# Shaping a minibinder against a muconolactone isomerase domain protein

The target was a bacterial muconolactone isomerase domain-containing protein, with this sequence: MRKFLLVVVLLAGWGSVHSQTPMKPTCVLVSLTVKPEMRSKVAPVMQQEVTDTVQAYLDGKILQWYSRADGTGVVFLLNATSVEDAKGIMGALPLDKAGLVDLQFTPLAPLQPLKRLLGPKQ

The starting design was a 67-residue minibinder: SPDEAEAGNPAGMIAFLRREYSKAELRKIMSSPEGRKWLADVIKSYLKAYLKGEKVSPKEVAELHQQ

Predicted starting complex, target first:
Amino acid sequence: MRKFLLVVVLLAGWGSVHSQTPMKPTCVLVSLTVKPEMRSKVAPVMQQEVTDTVQAYLDGKILQWYSRADGTGVVFLLNATSVEDAKGIMGALPLDKAGLVDLQFTPLAPLQPLKRLLGPKQ
Amino acid sequence: SPDEAEAGNPAGMIAFLRREYSKAELRKIMSSPEGRKWLADVIKSYLKAYLKGEKVSPKEVAELHQQ
């Protein structure tokens, strides 16, 4: 009987140690890859894509972008606080509208102190 | 160099524009019909060279269109 009650108390304490508050993203990293079967359709779209990308940058929606070193596509850093907001930004661009690309979204938050990342628990 | 890395790359023009122009300069270009036409012509010329397999930089193309 007494040992049974001890186990219950320990299990309750365990749950609170693993609780975390999700961080709200401050930007969203987007990986854009051209679908291999669509590569021949990209060049006609790029006139409008470049123009609209410049406009999105001027509007503060795109913060930075890079080519991936393997040549398979680009990475955008978007001024977005949710994946849904980031999807809206990318969906306004011609490559995504034309269905020529695959997108992967990684929401980001400010770097946390190392102590917090390690947590009180291994 | 940046110009060499951008040459022959379909994303090269957008990388060049971000690197060479301030936000204020890009806004000025985009705010007028003349600026938008210039930009469209530069982009078109670069993509045409890219499709032909020519390895020209976006900077070289932009210089051909300046007055």

The site combined a helical face of the target, including M46, V50, V54, Y57 and L58, with neighbouring strands and loops around W65 and S67. The binder met it with helices 2, 3 and 4. All structures and binding effects described here were computed, not measured.

## The hydrophobic centre and its rim

The first variant carried I43→H, in binder helix 4, where isoleucine had rested against target Q47 and V50. It was a poorer predicted binder than the start, which remained the running best. No reliable bound arrangement emerged, though a polar ring plausibly suited the surface of V50 less well than an aliphatic side chain.

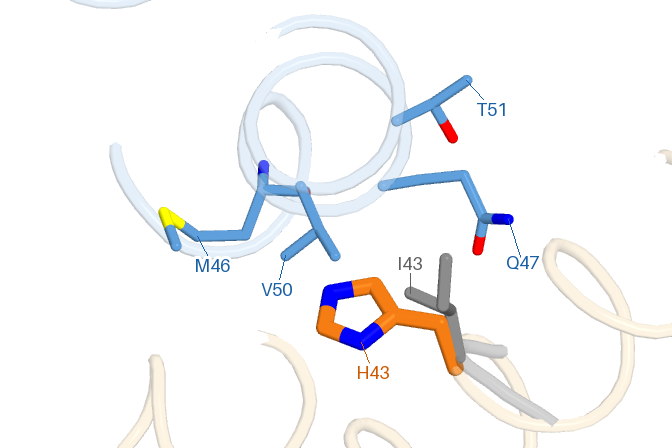
I43→H is overlaid on the earlier pose near target Q47 and V50, with the old side chain gray, the new one orange and target residues blue. Throughout, dashed lines are the polar contacts of just the one model drawn; the text follows the consensus of the predictions, so the two can differ.

The next variant paired I14→F in helix 2 with L47→M in helix 4. The isoleucine had touched target V50, T53 and W65, and the leucine target M46 and Q47. The pair made a better predicted binder and was carried forward. Phenylalanine kept the old partners and added target M46, E49 and V74, while methionine lay against target A43 and M46. The larger ring probably filled the space between helix and strands more fully, but neither edit was tested alone.

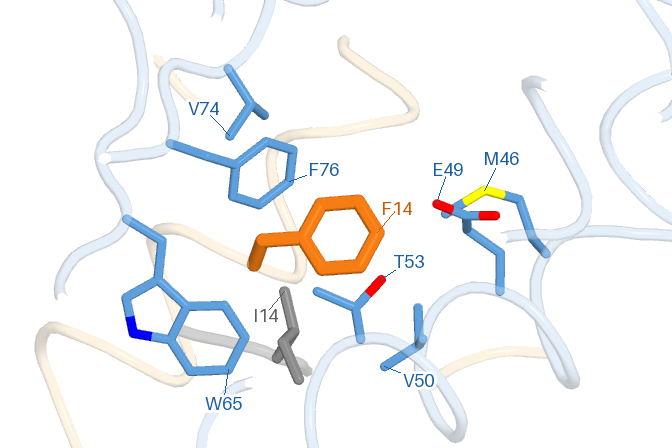
I14→F is shown among target M46, V50, T53, W65 and V74.

R18→L replaced a helix 2 arginine that hydrogen-bonded to target Q64 and leaned on W65. This was a poorer predicted binder than the running best. Leucine touched target Y57 and W65 but made no hydrogen bond, and binder M13 lost contact with target V50. Hydrophobic contact apparently could not replace the polar interaction.

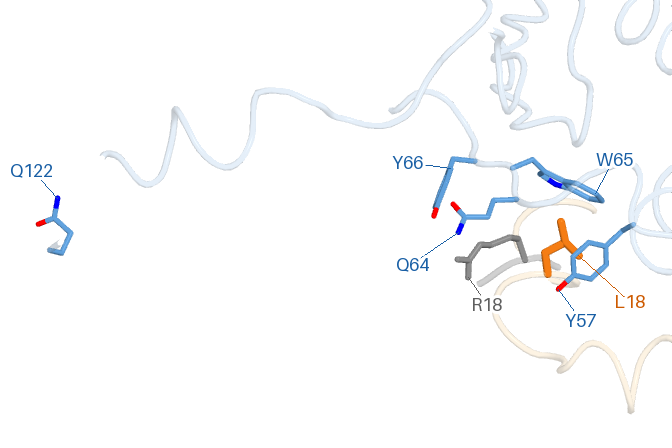
R18→L is shown beside target Y57, Q64 and W65.

## Helix 3 at target Y57 and L58

K23→L and R27→E together changed helix 3. The lysine had touched target Y57 and L58 and hydrogen-bonded to the Y57 backbone, while the arginine lay against L58. The result was a far poorer predicted binder, with no dependable placement on the target. Exposed carbonyls at the end of a helix generally favor positive charge, so losing both basic residues and adding an acid there may have been costly.

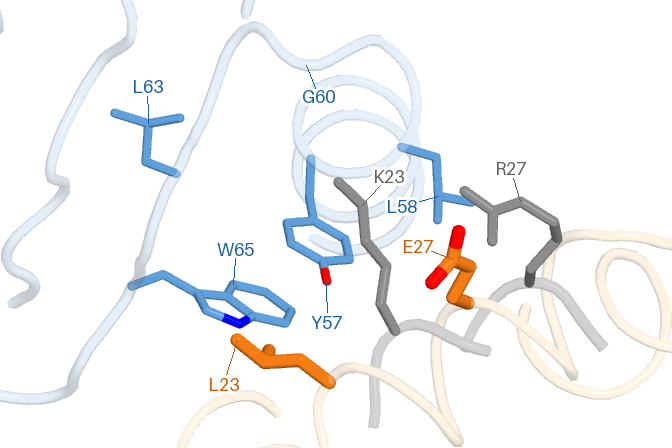
K23→L and R27→E are shown near target Y57, L58 and G60.

K23→E alone reversed the charge of that same lysine beside target Y57 and L58. It gave a poorer predicted binder, so lysine stayed. Glutamate still touched Y57 but lost the backbone hydrogen bond and the L58 contact, although binder L26 now reached L58. A likely reason is that a carboxylate cannot donate a hydrogen bond to a carbonyl.

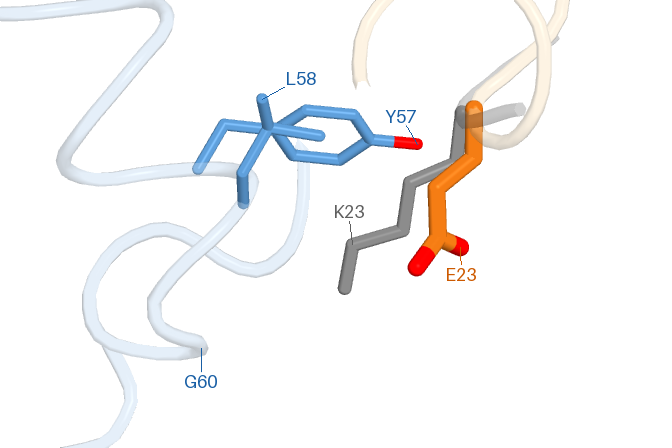
K23→E is shown with target Y57, L58 and G60.

## Helix 2 along the target strand

L17→V shortened a helix 2 residue that only grazed target V50, V54 and W65. The variant was a comparable predicted binder and was not kept. Valine settled against W65, binder L39 gained contact with target T51, and binder M13 lost target V50. These small shifts may have cancelled out.

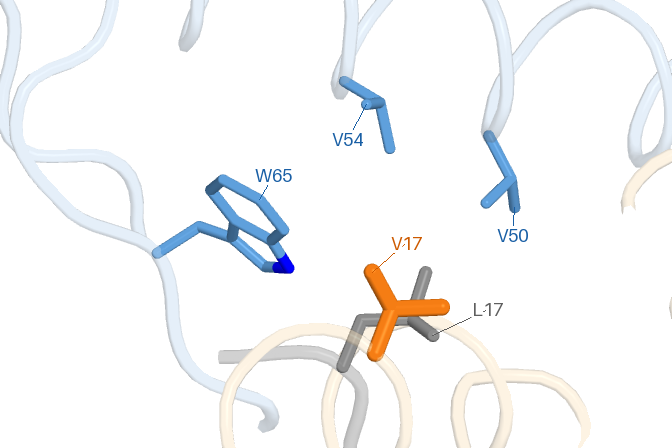
L17→V is shown near target V50, V54 and W65.

A15→N put an amide where a helix 2 alanine had touched target S67. This better predicted binder became the running best. Asparagine lay against target Y66 and S67, hydrogen-bonding to both the backbone and side chain of S67. Binder N9 also gained a hydrogen bond to the target R68 backbone, and binder R18 packed against target Q64, while binder F14 lost target M46. An amide can both donate and accept hydrogen bonds, which probably suited this polar stretch of strand.

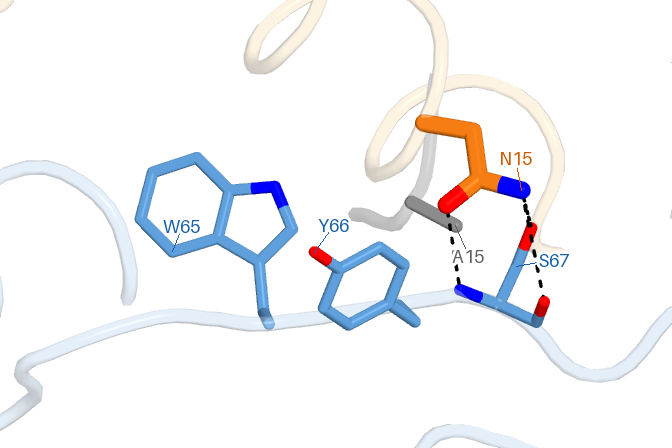
A15→N is shown against target W65, Y66 and S67.

## Across helices 2 and 3

F14→M and R27→M came together. The phenylalanine had contacted target V50, T53, W65 and V74, and the arginine target L58. The combination was a far poorer predicted binder. Binder M14 reached target F76 in place of V74, and binder M27 still touched L58. Elsewhere, binder N9 lost its bond to target R68, and binder N15 lost target Y66 and its bond to the S67 backbone. The polar network seemed to loosen, though the blame cannot be assigned to either edit.

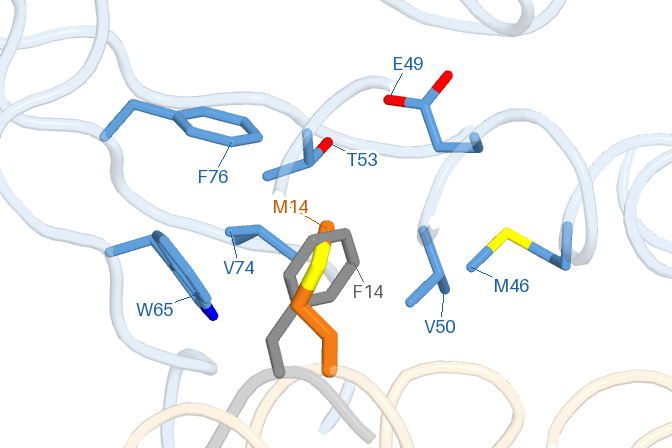
F14→M is shown among target V50, T53, W65, V74 and F76.

R27→F changed only the arginine resting on target L58. A poorer predicted binder resulted. Phenylalanine kept that contact and binder F14 regained target M46, so the contacts did not explain the decline. Loss of positive charge near the target helix end is one possibility.

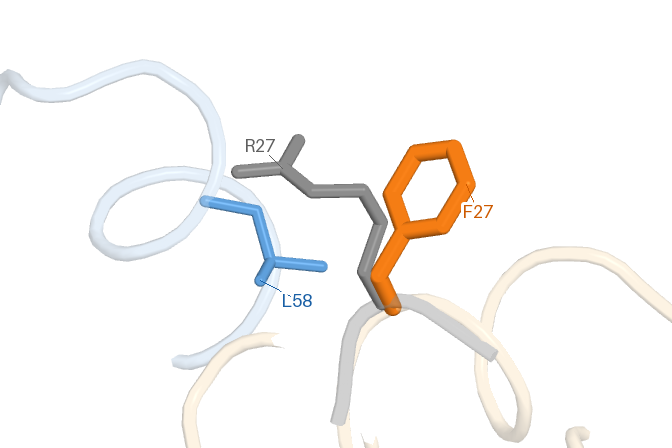
R27→F is shown beside target L58.

N15→V exchanged the amide that touched target Y66 and bonded to S67 for a branched hydrocarbon. The variant was a far poorer predicted binder. Valine merely brushed target W65, and binder N9, F14 and R18 lost their respective contacts with target R68, V74 and Q64. The asparagine's hydrogen bonds had probably helped seat its neighbours too.

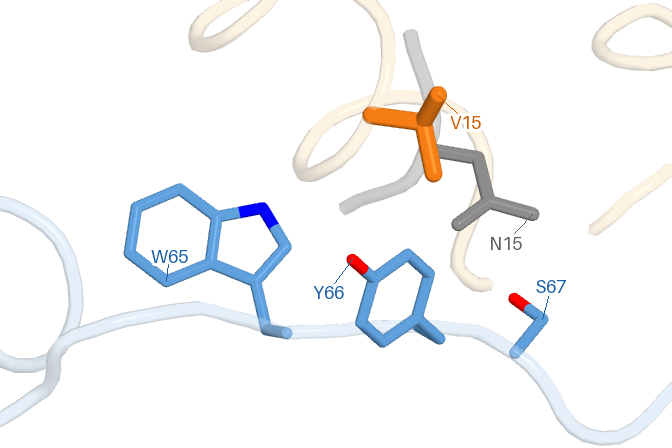
N15→V is shown with target W65, Y66 and S67.

R18→S shortened an arginine that by now lay along target Q64, W65 and Y66 and hydrogen-bonded to the W65 backbone. This made a far poorer predicted binder. Serine retained only contact with W65, and binder L26 lost target V54. Serine was presumably too short to bond to the strand, suggesting that the position needed reach as well as polarity.

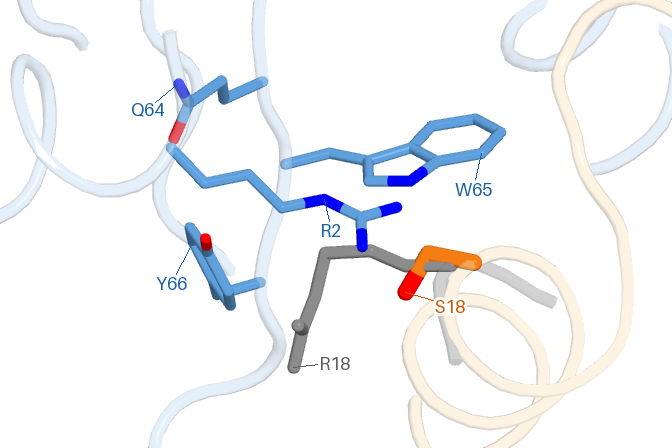
R18→S is shown near target Q64, W65 and Y66.

## The binder loop and the neighbouring helices

N9→H altered the binder loop residue that hydrogen-bonded to the target R68 backbone. It yielded a far poorer predicted binder. Histidine nevertheless kept that bond, added another to the target G71 backbone and touched S67 and G71. Binder F14 and M30 gained target M46 and T51, respectively, while binder N15 lost target Y66 and binder R18 lost target Q64. The ring may have disturbed helix 2 along the strand, but the contacts did not clearly explain so large a drop.

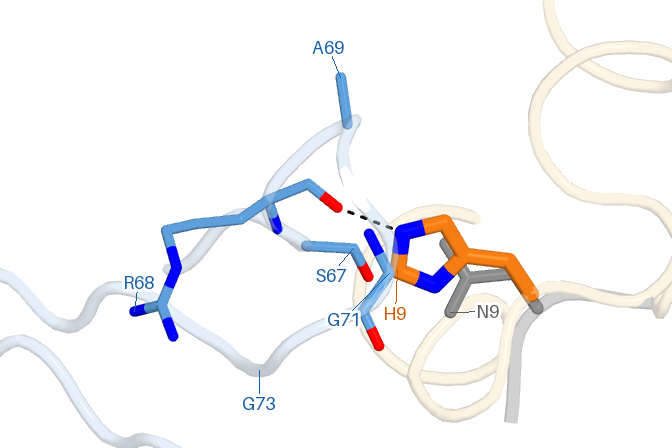
N9→H is shown beside target S67, R68 and G71.

L26→M changed a helix 3 leucine seated against target V54 and Y57. The variant proved a far poorer predicted binder. Methionine kept both partners and also reached target W65, so lost contacts were not the explanation. Its more flexible chain may have fitted less snugly.

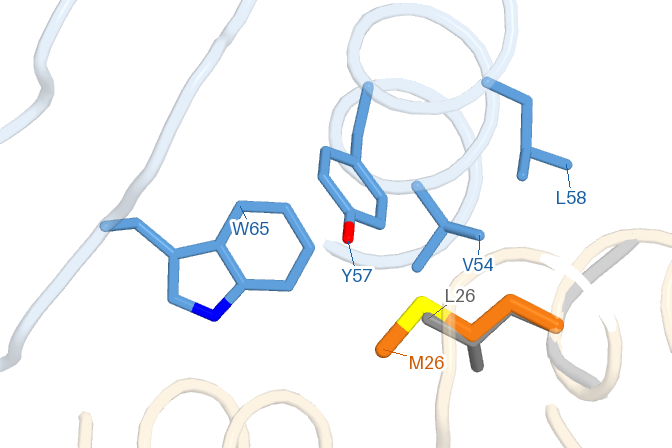
L26→M is shown among target V54, Y57, L58 and W65.

N15→I was combined with L39→F in helix 4. The asparagine had engaged target Y66 and S67, whereas the leucine only skimmed target V54. Together they produced a far poorer predicted binder. Phenylalanine reached target V50, T51 and V54, but isoleucine found no lasting partner. Binder N9 lost its bond to target R68, and binder L26 and M30 both lost V54. The new ring may have crowded helix 3 while the missing amide loosened helix 2.

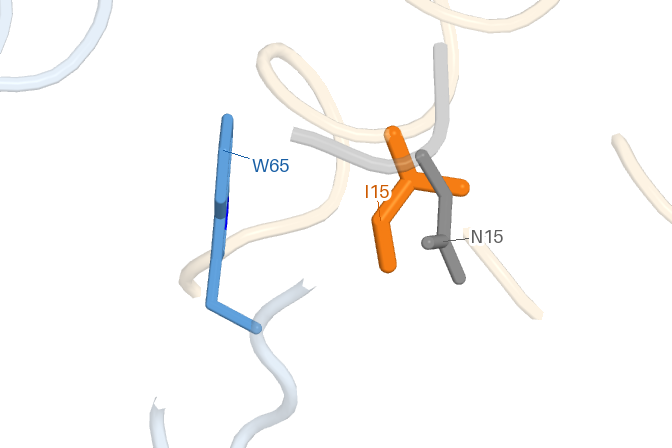
N15→I is shown near target W65, with the old binder overlaid on the new pose.

R18→Y and K23→M replaced the arginine along target Q64, W65 and Y66 and the lysine against target Y57 and L58. This variant was a far poorer predicted binder and could not be placed reliably. The result was consistent with earlier single edits, which suggested that both positions preferred long, basic side chains.

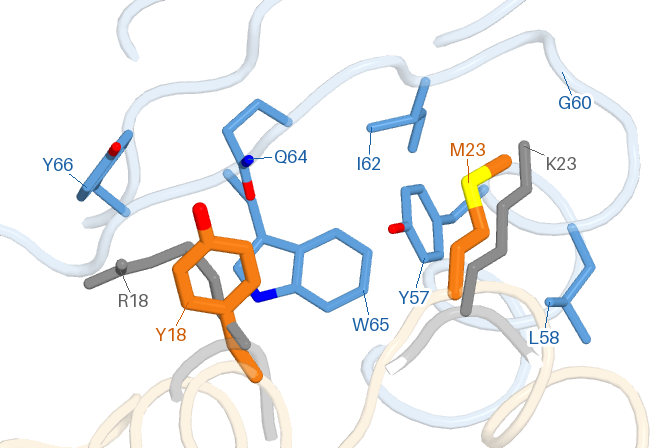
R18→Y and K23→M are overlaid on the earlier pose near target Y57, L58, Q64, W65 and Y66.

N15→L put a side chain of similar size in place of the amide at target Y66 and S67. Compared with the running best, it was a far poorer predicted binder. Leucine scarcely reached target W65, and the same neighbouring contacts disappeared as with valine. This pointed to hydrogen bonding, more than size, as the asparagine's contribution.

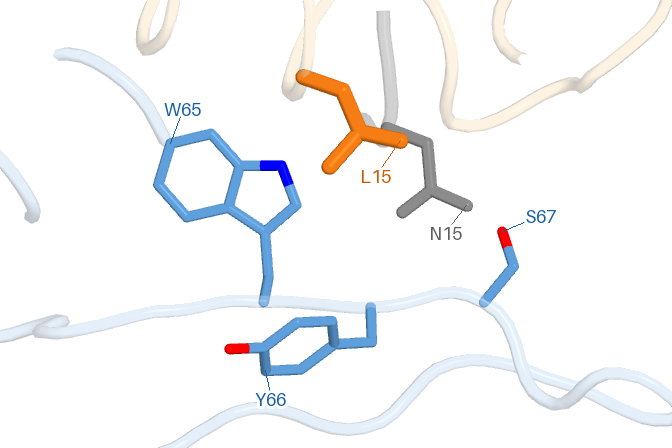
N15→L is shown against target W65, Y66 and S67.

N9→H and K23→E were then combined, changing the residue bonded to target R68 and the one touching target Y57 and L58. The outcome was a far poorer predicted binder. Histidine bonded to the target R68 and G71 backbones, while glutamate touched only Y57. Despite gains elsewhere, including a bond from binder R18 to target Y66, binder N15 lost its bond to the target S67 side chain and R18 lost target Q64. Each edit had been unfavorable alone, and neither appeared to compensate for the other.

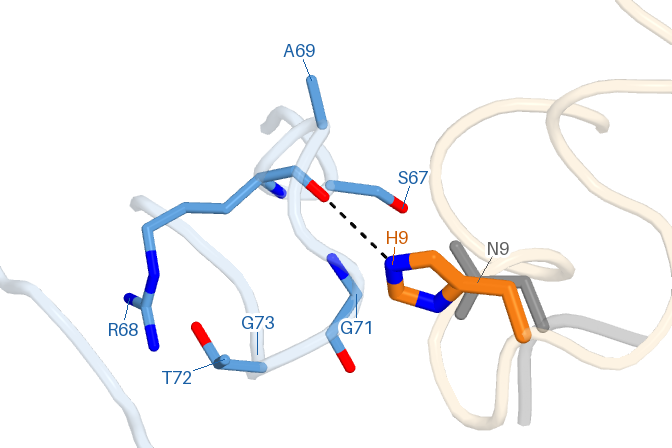
N9→H is shown with target S67, R68, G71 and T72.

A11→F enlarged a binder loop alanine that lay just within reach of target M46, S67, G73 and V74. It gave a far better predicted binder and was kept. The ring nestled against target V34, M46, T72, G73, V74 and L95. It probably filled a largely hydrophobic pocket that the methyl group had left open, and the nearby hydrogen bonds of binder N9, N15 and R18 survived.

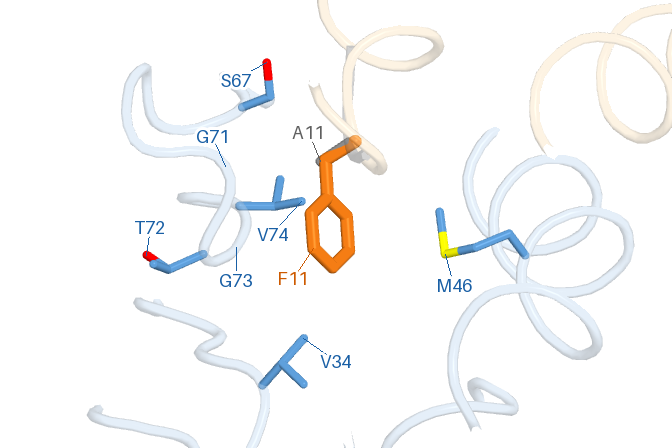
A11→F is shown among target V34, M46, T72, G73 and V74.

## The whole interface

The best design overall carried A11→F, I14→F, A15→N and L47→M. It was a far better predicted binder than the start, with a confidently modelled interface.

Its sequence was: SPDEAEAGNPFGMFNFLRREYSKAELRKIMSSPEGRKWLADVIKSYMKAYLKGEKVSPKEVAELHQQ

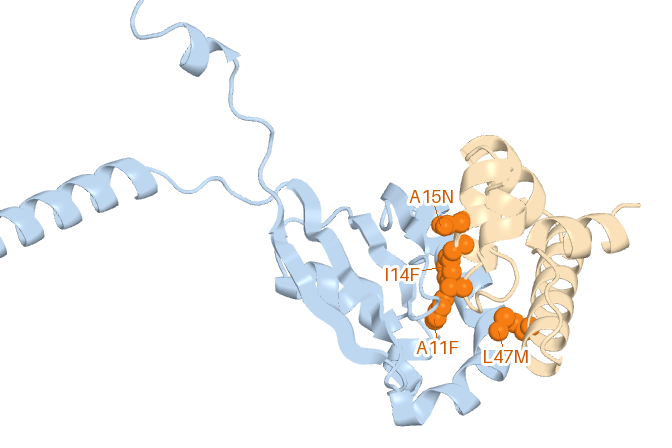
The final complex is shown with the target pale blue, the binder pale orange and the side chains that differ from the start as orange spheres.

The predictions favored aromatic packing beside an intact polar network. Binder F11 suited the pocket around target V34, M46 and L95. Binder F14 bridged the target's helix and strands, although its benefit was seen only together with binder M47. Along target Q64 to R68, the preferred binder residues were small amides at positions 9 and 15 and a long arginine at 18. Against the helical face, the predictions favored basic binder residues at 23 and 27, with branched hydrophobic ones at 26 and 43.

The binder changes to avoid were hydrophobic residues at 15, short or hydrophobic ones at 18, an acid at 23, phenylalanine at 27, methionine at 26 and histidine at 9 or 43. Extra contacts alone did not ensure better predicted binding, especially when the hold on the target strand was disturbed.